# Side-chain changes in a minibinder against a Listeria 3D domain-containing protein

A glutamate in a proline-flanked loop distinguished the site on the target, a 3D domain-containing protein from Listeria. A 64-residue minibinder met it through both packing and hydrogen bonds. All structures and binding effects described here, however plausible, were computed rather than measured.

Target sequence: MPNAASWQSDAEVNADKAAELEQQLAERNQEIERLKKQLSSSKVNTAPSIKTHWQTGEFTAYYPPTDVSEHAMQGNGITAQGDNLHKSQTCEGYQIVAAPPEIPFNTKLEIEVNGNVIRAIVRDRGGAIKGSKFDIALSDKSSATNFGRQSGKWRIIN

Starting binder: PRYEEYYSEEEIFNMLIKLLIKAKQGDEEALLRFELLAEGHFENGQISEETYEKLKKIAEEALR

The predicted pose of the binder on its target:
């Protein structure tokens, strides 16, 4: 009769999981209500009518490698959204970049770095690309190395 | 860079709620970011339609 005991234990575990999920939803709903209460005690009289302001950021560059030994750091040349960096480092005329996960894919940006303004589109991610750090897709290792790491500014232009 | 990291739907929701709180407190830039990022994450599959509709309802009620 060992299977009968196992079946009884499984039923109790499933009931506990359901209770945990309901508790998590209740906690989430309480947090939502708390945030709504904070929001209701404030007033906003105008909606924004312009693009976002410039923000400080750090910029590096990467490239599509030809050698599999570089894949761990550079990836395989295919962006998260499927662009083939061996063919082009632009998408719809915008410079391909990797951006932090807070910024959605296909978000269009202006990036000011090294005295130039670049129009860019978020097509990629990277484990080190967090906060206000961005990685610019370039054609080859030499170009990426020459770019190095630079401070600059960015803003969303949609 | 290697494609290795996503935020969960909950992390994106919480980030968007923080923007809305700032917008309510008078940060007009935060409202613009809320609108752009919420729509972008929904259109690109990072949050569900249910979550997106909930965010829009919260924003409408909070900013009335």
């Amino acid at each position: 009769m060992p299977n009968a005991a196992s079946w009884q234990s499984d039923a109790e575990v499933n009931a506990d999981k359901a209770a945990e999920l309901e508790q998590q939803l209740a906690e989430r709903n309480q947090e939502i209500e708390r945030l709504k209460k904070q929001l209701s005690s404030s007033k906003v009289n105008t909606a924004p009518s312009i693009k976002t302001h410039w923000q400080t950021g750090e910029f590096t560059a990467y490239y599509p490698p030809t050698d599999v030994s570089e894949h761990a750091m550079q990836g395989n040349g295919i962006t998260a959204q499927g662009d083939n960096l061996h063919k082009s480092q632009t998408c719809e005329g915008y410079q391909i970049v990797a951006a932090p996960p807070e910024i959605p894919f296909n978000t269009k940006l202006e990036i000011e770095v090294n005295g130039n303004v670049i129009r860019a589109i978020v097509r990629d991610r990277g484990g080190a690309i967090k906060g206000s750090k961005f990685d610019i897709a370039l054609s080859d290792k030499s170009s990426a190395t020459n770019f190095g790491r630079q401070s600059g500014k960015w803003r969303i232009i949609n | 860079p290697r494609y290795e990291e996503y935020y969960s739907e909950e992390e994106i929701f919480n980030m968007l709620i923080k923007l809305l709180i700032k917008a309510k407190q008078g940060d007009e830039e935060a409202l613009l970011r809320f609108e752009l990022l919420a729509e972008g994450h929904f259109e690109n599959g990072q949050i569900s339609e249910e979550t997106y509709e909930k965010l829009k309802k919260i924003a409408e009620e909070a900013l009335r």

Each mutant was compared with the parent sequence, meaning the best design up to that point.

## p.Arg2Met + p.Tyr6Phe + p.Leu36Tyr

Our calculations indicated that p.Arg2Met + p.Tyr6Phe + p.Leu36Tyr disfavored complex formation. In the parent sequence, Tyr6 lay against target Phe105, Arg2 grazed the target loops around Ala72 and Arg125, and Leu36 brushed target Thr52, Ile156 and Asn158. The mutant could not be placed reliably, and no single change could be blamed.

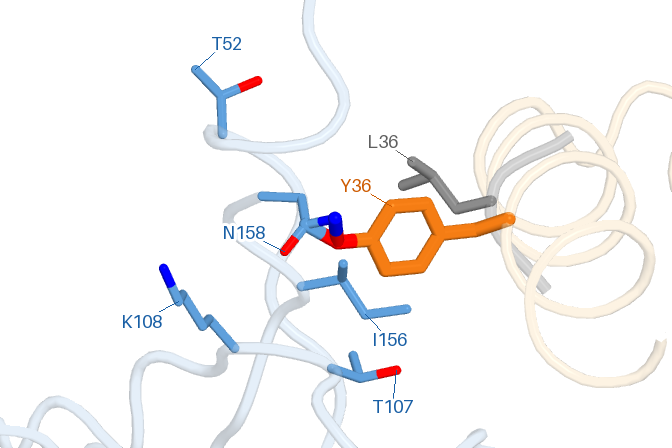
The p.Leu36Tyr change (old side chain gray, new orange) with target Thr52, Ile156 and Asn158 (blue). Throughout, dashed lines are the polar contacts of just the one model drawn; the text goes by what most predictions agree on, which may be fewer bonds.

## p.Arg2Pro

Against the parent sequence, p.Arg2Pro was predicted to leave binding about the same. In a shifted pose, proline rested on target Ala72 and Met73, perhaps compensating for the arginine's glancing contacts. The change was not kept.

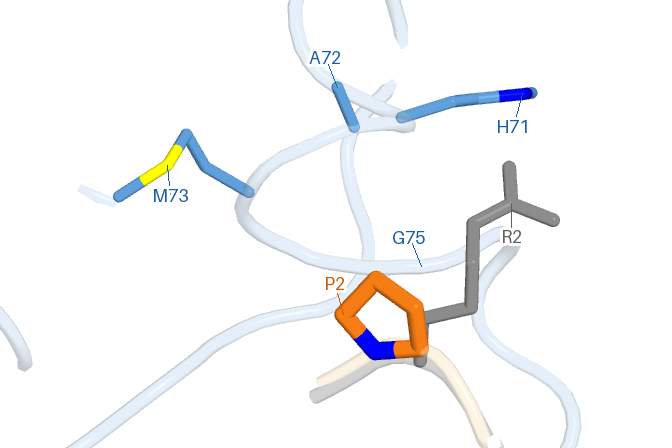
The p.Arg2Pro change with target His71, Ala72, Met73 and Gly75.

## p.Ile12Leu

Through p.Ile12Leu, the binder's predicted affinity rose sharply. Isoleucine in helix 1 had made no persistent target contact, and leucine only grazed target Pro101, too little to explain the gain. Leucine generally suits helices better and may have supported the shifted pose. This mutant became the parent sequence.

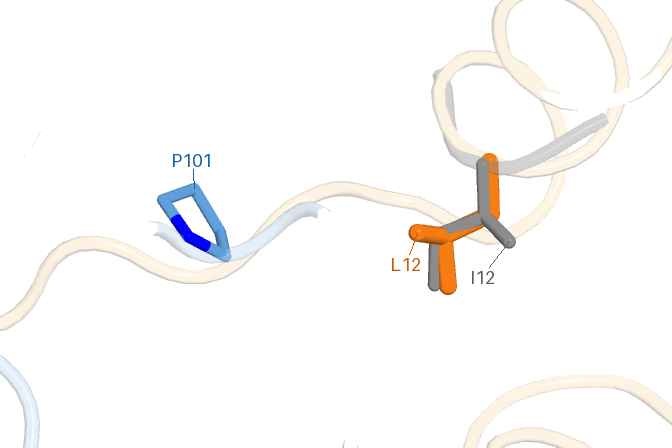
The p.Ile12Leu change near target Pro101, with the old binder overlaid on the new pose.

## p.His41Tyr

With p.His41Tyr, modelled binding weakened greatly. Binder His41, in helix 2, had hydrogen-bonded to the backbone of target Glu102 and leaned on target Pro104. No dependable pose emerged with tyrosine, suggesting that the longer side chain fitted this loop poorly.

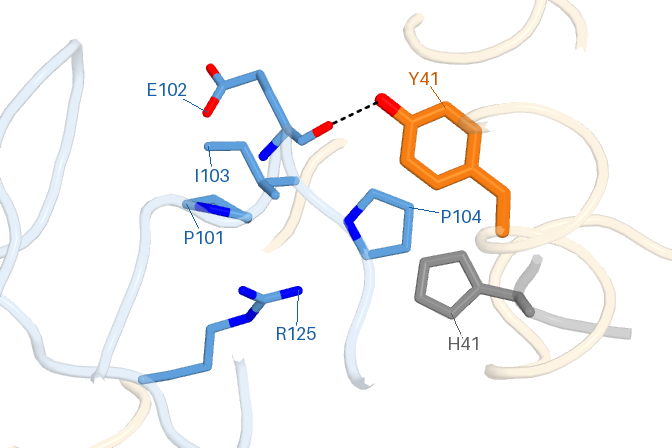
The p.His41Tyr change with target Pro101 to Pro104 and Arg125.

## p.Lys18Tyr

Checked in silico, p.Lys18Tyr looked like a downgrade. Neither residue at this helix 1 position engaged the target steadily, so although the pose moved, the contacts did not explain the loss.

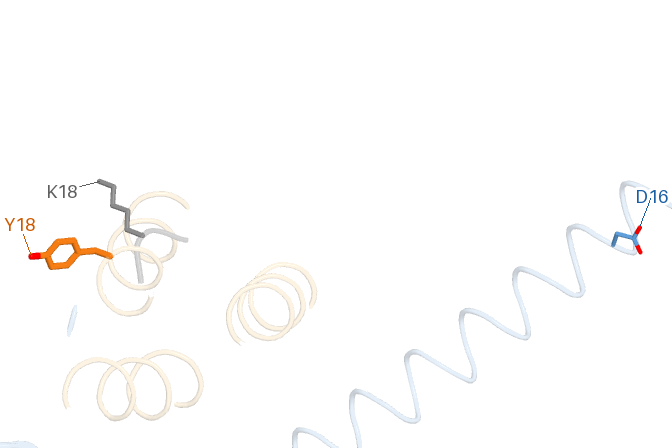
The p.Lys18Tyr change with target Asp16.

## p.Leu20Met

In predicted binding, the p.Leu20Met mutant was essentially unchanged. The pose shifted, but both hydrophobic residues lacked lasting target contacts from helix 1. Leucine was retained.

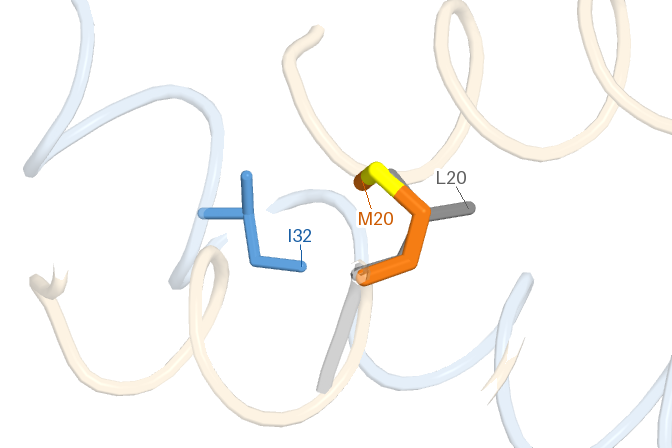
The p.Leu20Met change and target Ile32, with the old binder overlaid on the new pose.

## p.Leu32Tyr + p.Arg33Thr + p.His41Trp

Our calculations indicated that p.Leu32Tyr + p.Arg33Thr + p.His41Trp strongly disfavored complex formation. Binder Leu32 had covered target Ile50 and Thr52, binder Arg33 had also met that threonine, and binder His41 had held the target's Glu102 loop. The mutant's placement was uncertain. Larger rings may have crowded helix 2, although the three effects were inseparable.

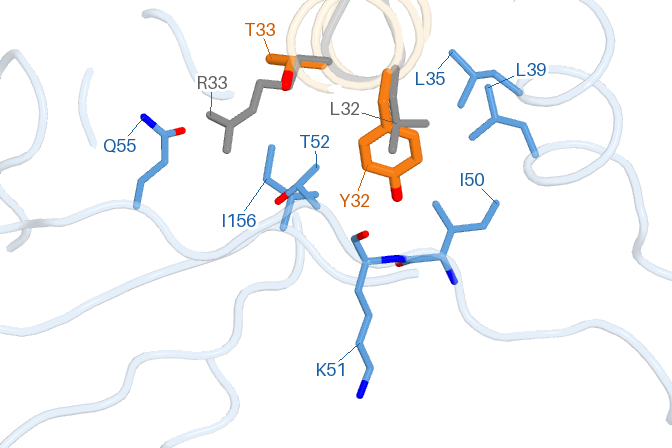
The p.Leu32Tyr + p.Arg33Thr changes, overlaid on the earlier pose, with target Ile50, Thr52 and Gln55.

## p.Leu12Ser

Against the parent sequence, p.Leu12Ser was predicted to give a much poorer binder. Leucine had only skimmed target Pro101, yet small, polar serine yielded no credible complex. Position 12 may therefore have mattered mainly to the binder's own helix and packing.

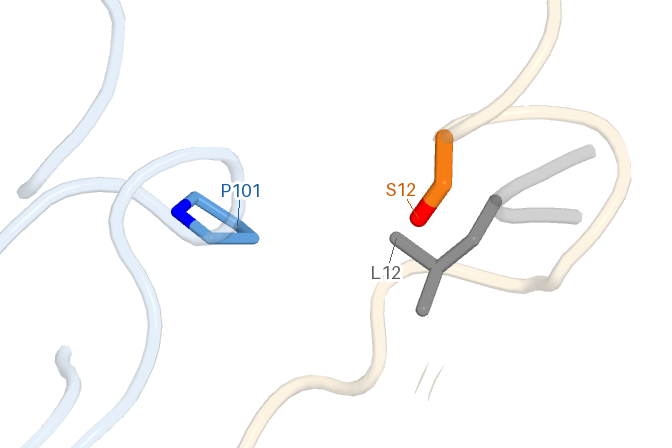
The p.Leu12Ser change with target Pro101.

## p.Glu61Val

When the binder was modified through p.Glu61Val, its computed affinity held roughly steady. The helix 3 glutamate had no stable target partner, and valine merely brushed target Leu21 in an altered pose. The change was set aside.

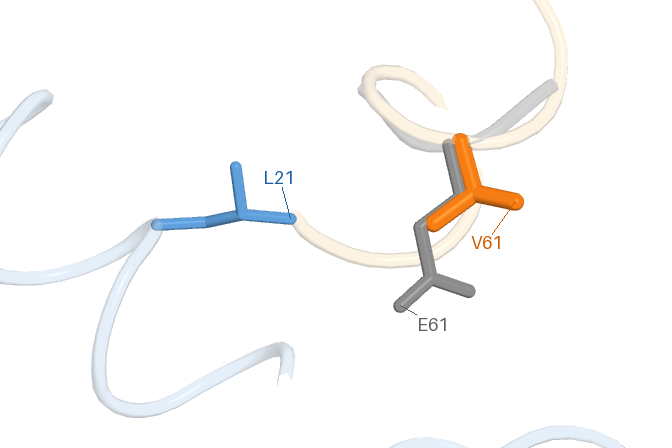
The p.Glu61Val change near target Leu21, with the old binder overlaid on the new pose.

## p.Leu32Glu

With p.Leu32Glu, predicted binding weakened severely. Leucine had nestled against target Ile50 and Thr52, whereas the mutant had no well-defined pose. A carboxylate was probably costly to bury against this largely nonpolar patch.

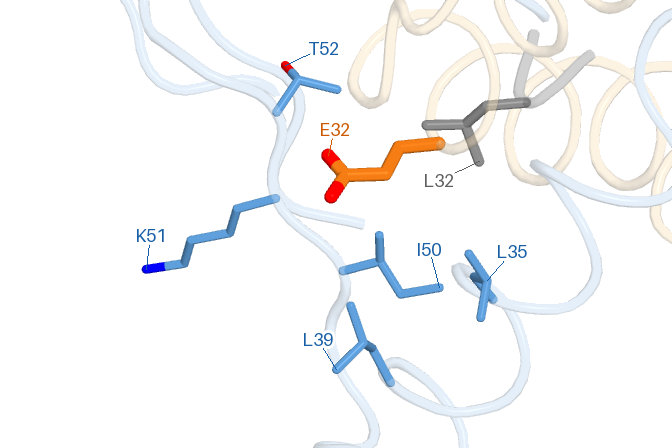
The p.Leu32Glu change with target Leu35, Leu39, Ile50 and Thr52.

## p.Leu32Glu + p.Leu37Phe + p.His41Tyr

Examined in silico, p.Leu32Glu + p.Leu37Phe + p.His41Tyr appeared a major downgrade. Binder Leu32 had met target Ile50 and Thr52, and binder Leu37 and His41 had shared target Pro104, but the mutant could not be positioned with confidence. The changes at 32 and 41 had each been damaging alone, so the result said little about phenylalanine.

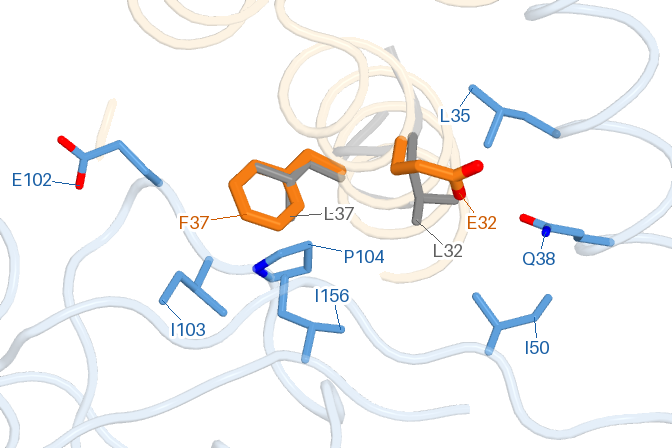
The p.Leu32Glu + p.Leu37Phe changes, overlaid on the earlier pose, with target Ile50, Pro104 and Ile156.

## p.Leu37Phe

In modelled binding, the p.Leu37Phe mutant was improved. Leucine had reached only target Pro104, while phenylalanine, in an adjusted pose, spread across target Glu102, Ile103, Pro104 and Ile156. The broad ring presumably covered this mostly hydrophobic surface more fully. The change joined the parent sequence.

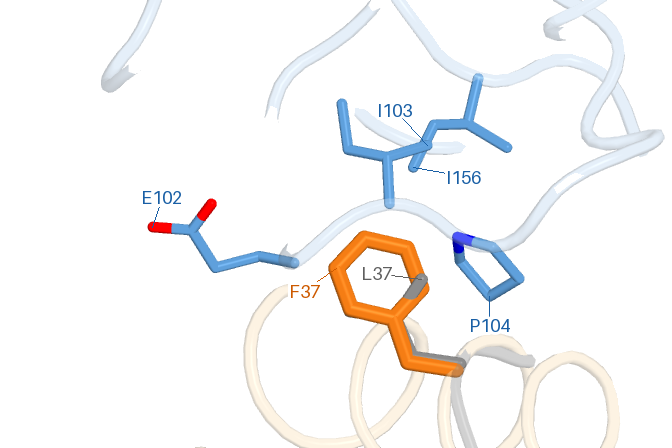
The p.Leu37Phe change with target Glu102 to Pro104 and Ile156, the old binder overlaid on the new pose.

## p.Phe37Val

Our calculations indicated that p.Phe37Val strongly disfavored complex formation. Valine kept only the contact with target Pro104, and new packing of binder Gln46 against target Phe105 in the shifted pose did not compensate. Together, the residues tried at position 37 suggested that reach mattered.

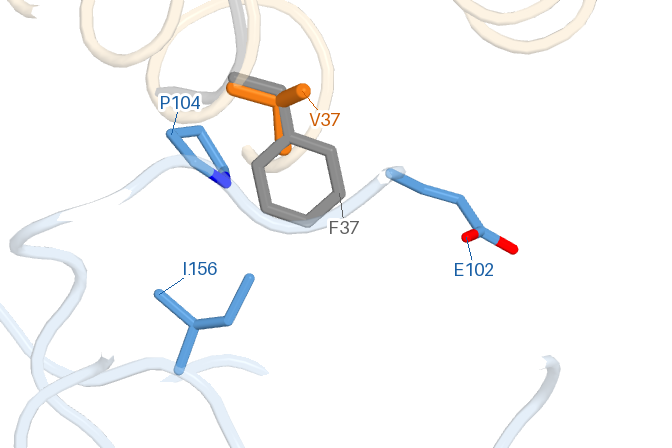
The p.Phe37Val change with target Glu102, Pro104 and Ile156, the old binder overlaid on the new pose.

## p.Pro1Tyr + p.Glu29Thr + p.Ala62Phe

Against the parent sequence, p.Pro1Tyr + p.Glu29Thr + p.Ala62Phe was predicted to give a far poorer binder. Like proline, binder Tyr1 lay on target Tyr62, Arg125 and Gly126, but it exchanged target Ala98 for Gln74 and hydrogen-bonded to target Asp135. Binder Thr29 still touched target His53 but lacked the glutamate's hydrogen bonds to target His53 and Gln55 and its contact with Thr52. Binder Phe62 lost the alanine's contact with target Leu39.

As the pose moved, binder Arg2 released target Ala72, and binder Tyr7 lost its hydrogen bond to target Glu102. These scattered losses probably outweighed the gains.

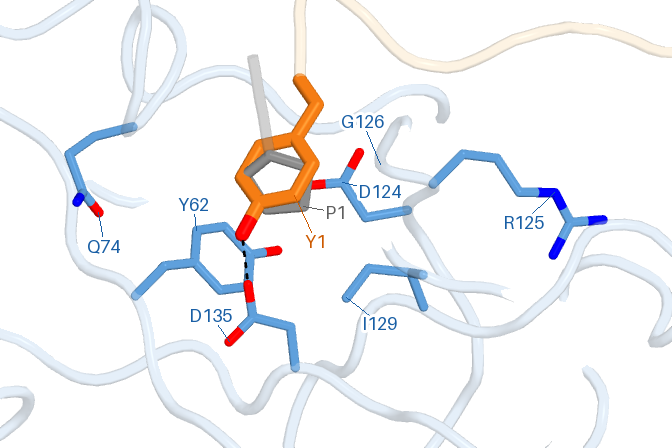
The p.Pro1Tyr change with target Tyr62, Gln74, Arg125 and Asp135.

## p.Glu4Arg + p.Met15Tyr + p.Gln25Asn

Through p.Glu4Arg + p.Met15Tyr + p.Gln25Asn, the binder's expected affinity rose. Binder Glu4 had simply rested on target Ala80. Arginine formed a salt bridge with target Asp124, hydrogen-bonded to the backbone of target Ile78, and lay along target Thr79, Ala80 and Arg125. Binder Tyr15 met target Glu102 as methionine had, while position 25 remained without a steady partner.

In the new pose, binder Gln46 reached target Phe105, binder Leu32 left target Thr52, and binder Arg2 lost its hydrogen bond to the backbone of target Ala72. Charge complementarity at position 4 was a plausible explanation, but no mutant isolated it. All three changes were carried forward.

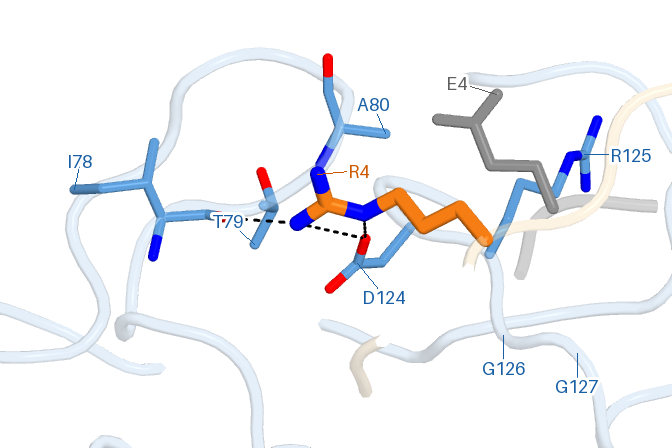
The p.Glu4Arg change with target Ile78 to Ala80, Asp124 and Arg125.

## p.Arg4Asn + p.Asn25Glu + p.His41Tyr

With p.Arg4Asn + p.Asn25Glu + p.His41Tyr, computed binding fell steeply. The short, neutral asparagine kept none of the arginine's contacts, and binder position 25 stayed unengaged. Binder Tyr41 preserved the hydrogen bond to the backbone of target Glu102 and lay against that residue and target Pro104. However, the pose shifted, separating binder Pro1 from target Gly126 and binder Gln46 from target Phe105. The changes at 4 and 41 may both have contributed.

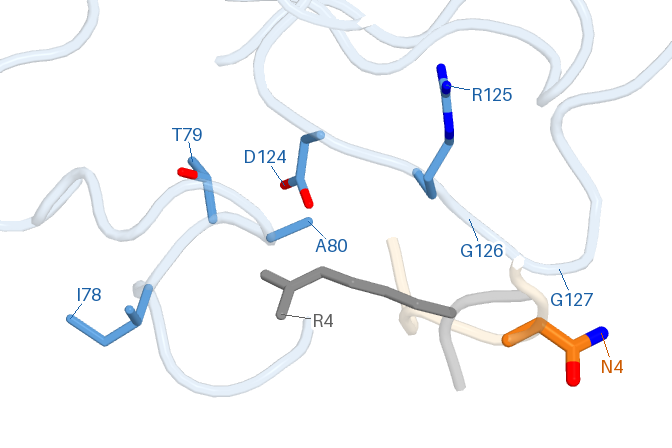
The p.Arg4Asn change with target Ile78 to Ala80, Asp124 and Arg125.

## p.Tyr7His + p.Tyr15Asn + p.Leu20Trp

Assessed in silico, p.Tyr7His + p.Tyr15Asn + p.Leu20Trp looked like a large downgrade. Binder Tyr7 had covered target Pro101 and Glu102 and hydrogen-bonded to the glutamate, which binder Tyr15 also touched. Binder Leu20 had lacked a regular partner. No trustworthy pose remained, possibly because smaller residues uncovered the loop or tryptophan disturbed helix 1.

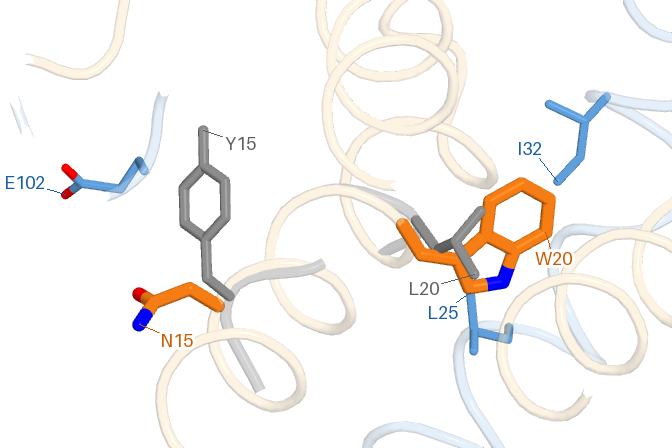
The p.Tyr15Asn + p.Leu20Trp changes, overlaid on the earlier pose, with target Leu25, Ile32 and Glu102.

## The final design and the target's preferences

The best design carried p.Glu4Arg + p.Ile12Leu + p.Met15Tyr + p.Gln25Asn + p.Leu37Phe. Its interface was modelled with confidence, and it was predicted to bind far better than the starting binder.

Final binder: PRYREYYSEEELFNYLIKLLIKAKNGDEEALLRFELFAEGHFENGQISEETYEKLKKIAEEALR

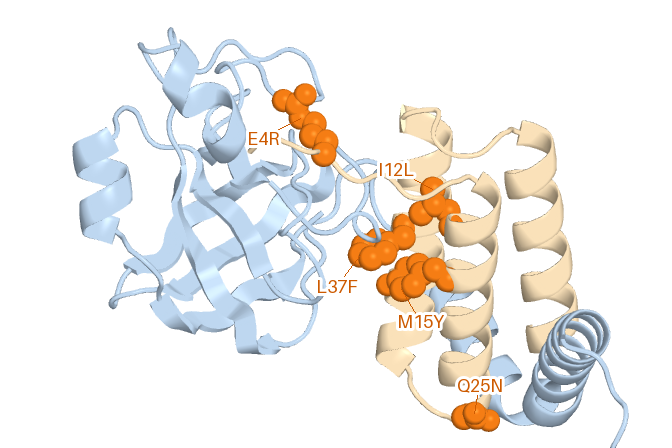
The final complex, with the target pale blue, the binder pale orange, and side chains differing from the start as orange spheres.

The predictions favored a binder built around the target loop from Pro101 to Phe105. On the binder, this meant a broad hydrophobic ring at position 37 and a compact, hydrogen-bonding histidine at 41. Tyrosines at 7 and 15 also met the loop, although neither was tested alone. Binder Leu32 supplied nonpolar packing against target Ile50, and leucine was strongly preferred at binder position 12 despite little direct contact. On the weaker evidence of combined changes, the predictions also favored binder Arg4 beside target Asp124 and binder Glu29 beside target His53.

The binder changes to avoid, by these calculations, were a negative charge at 32, a small side chain at 37, a larger ring at 41, serine or isoleucine at 12, and tyrosine at 18. The single changes tried at 2, 20 and 61 made little predicted difference.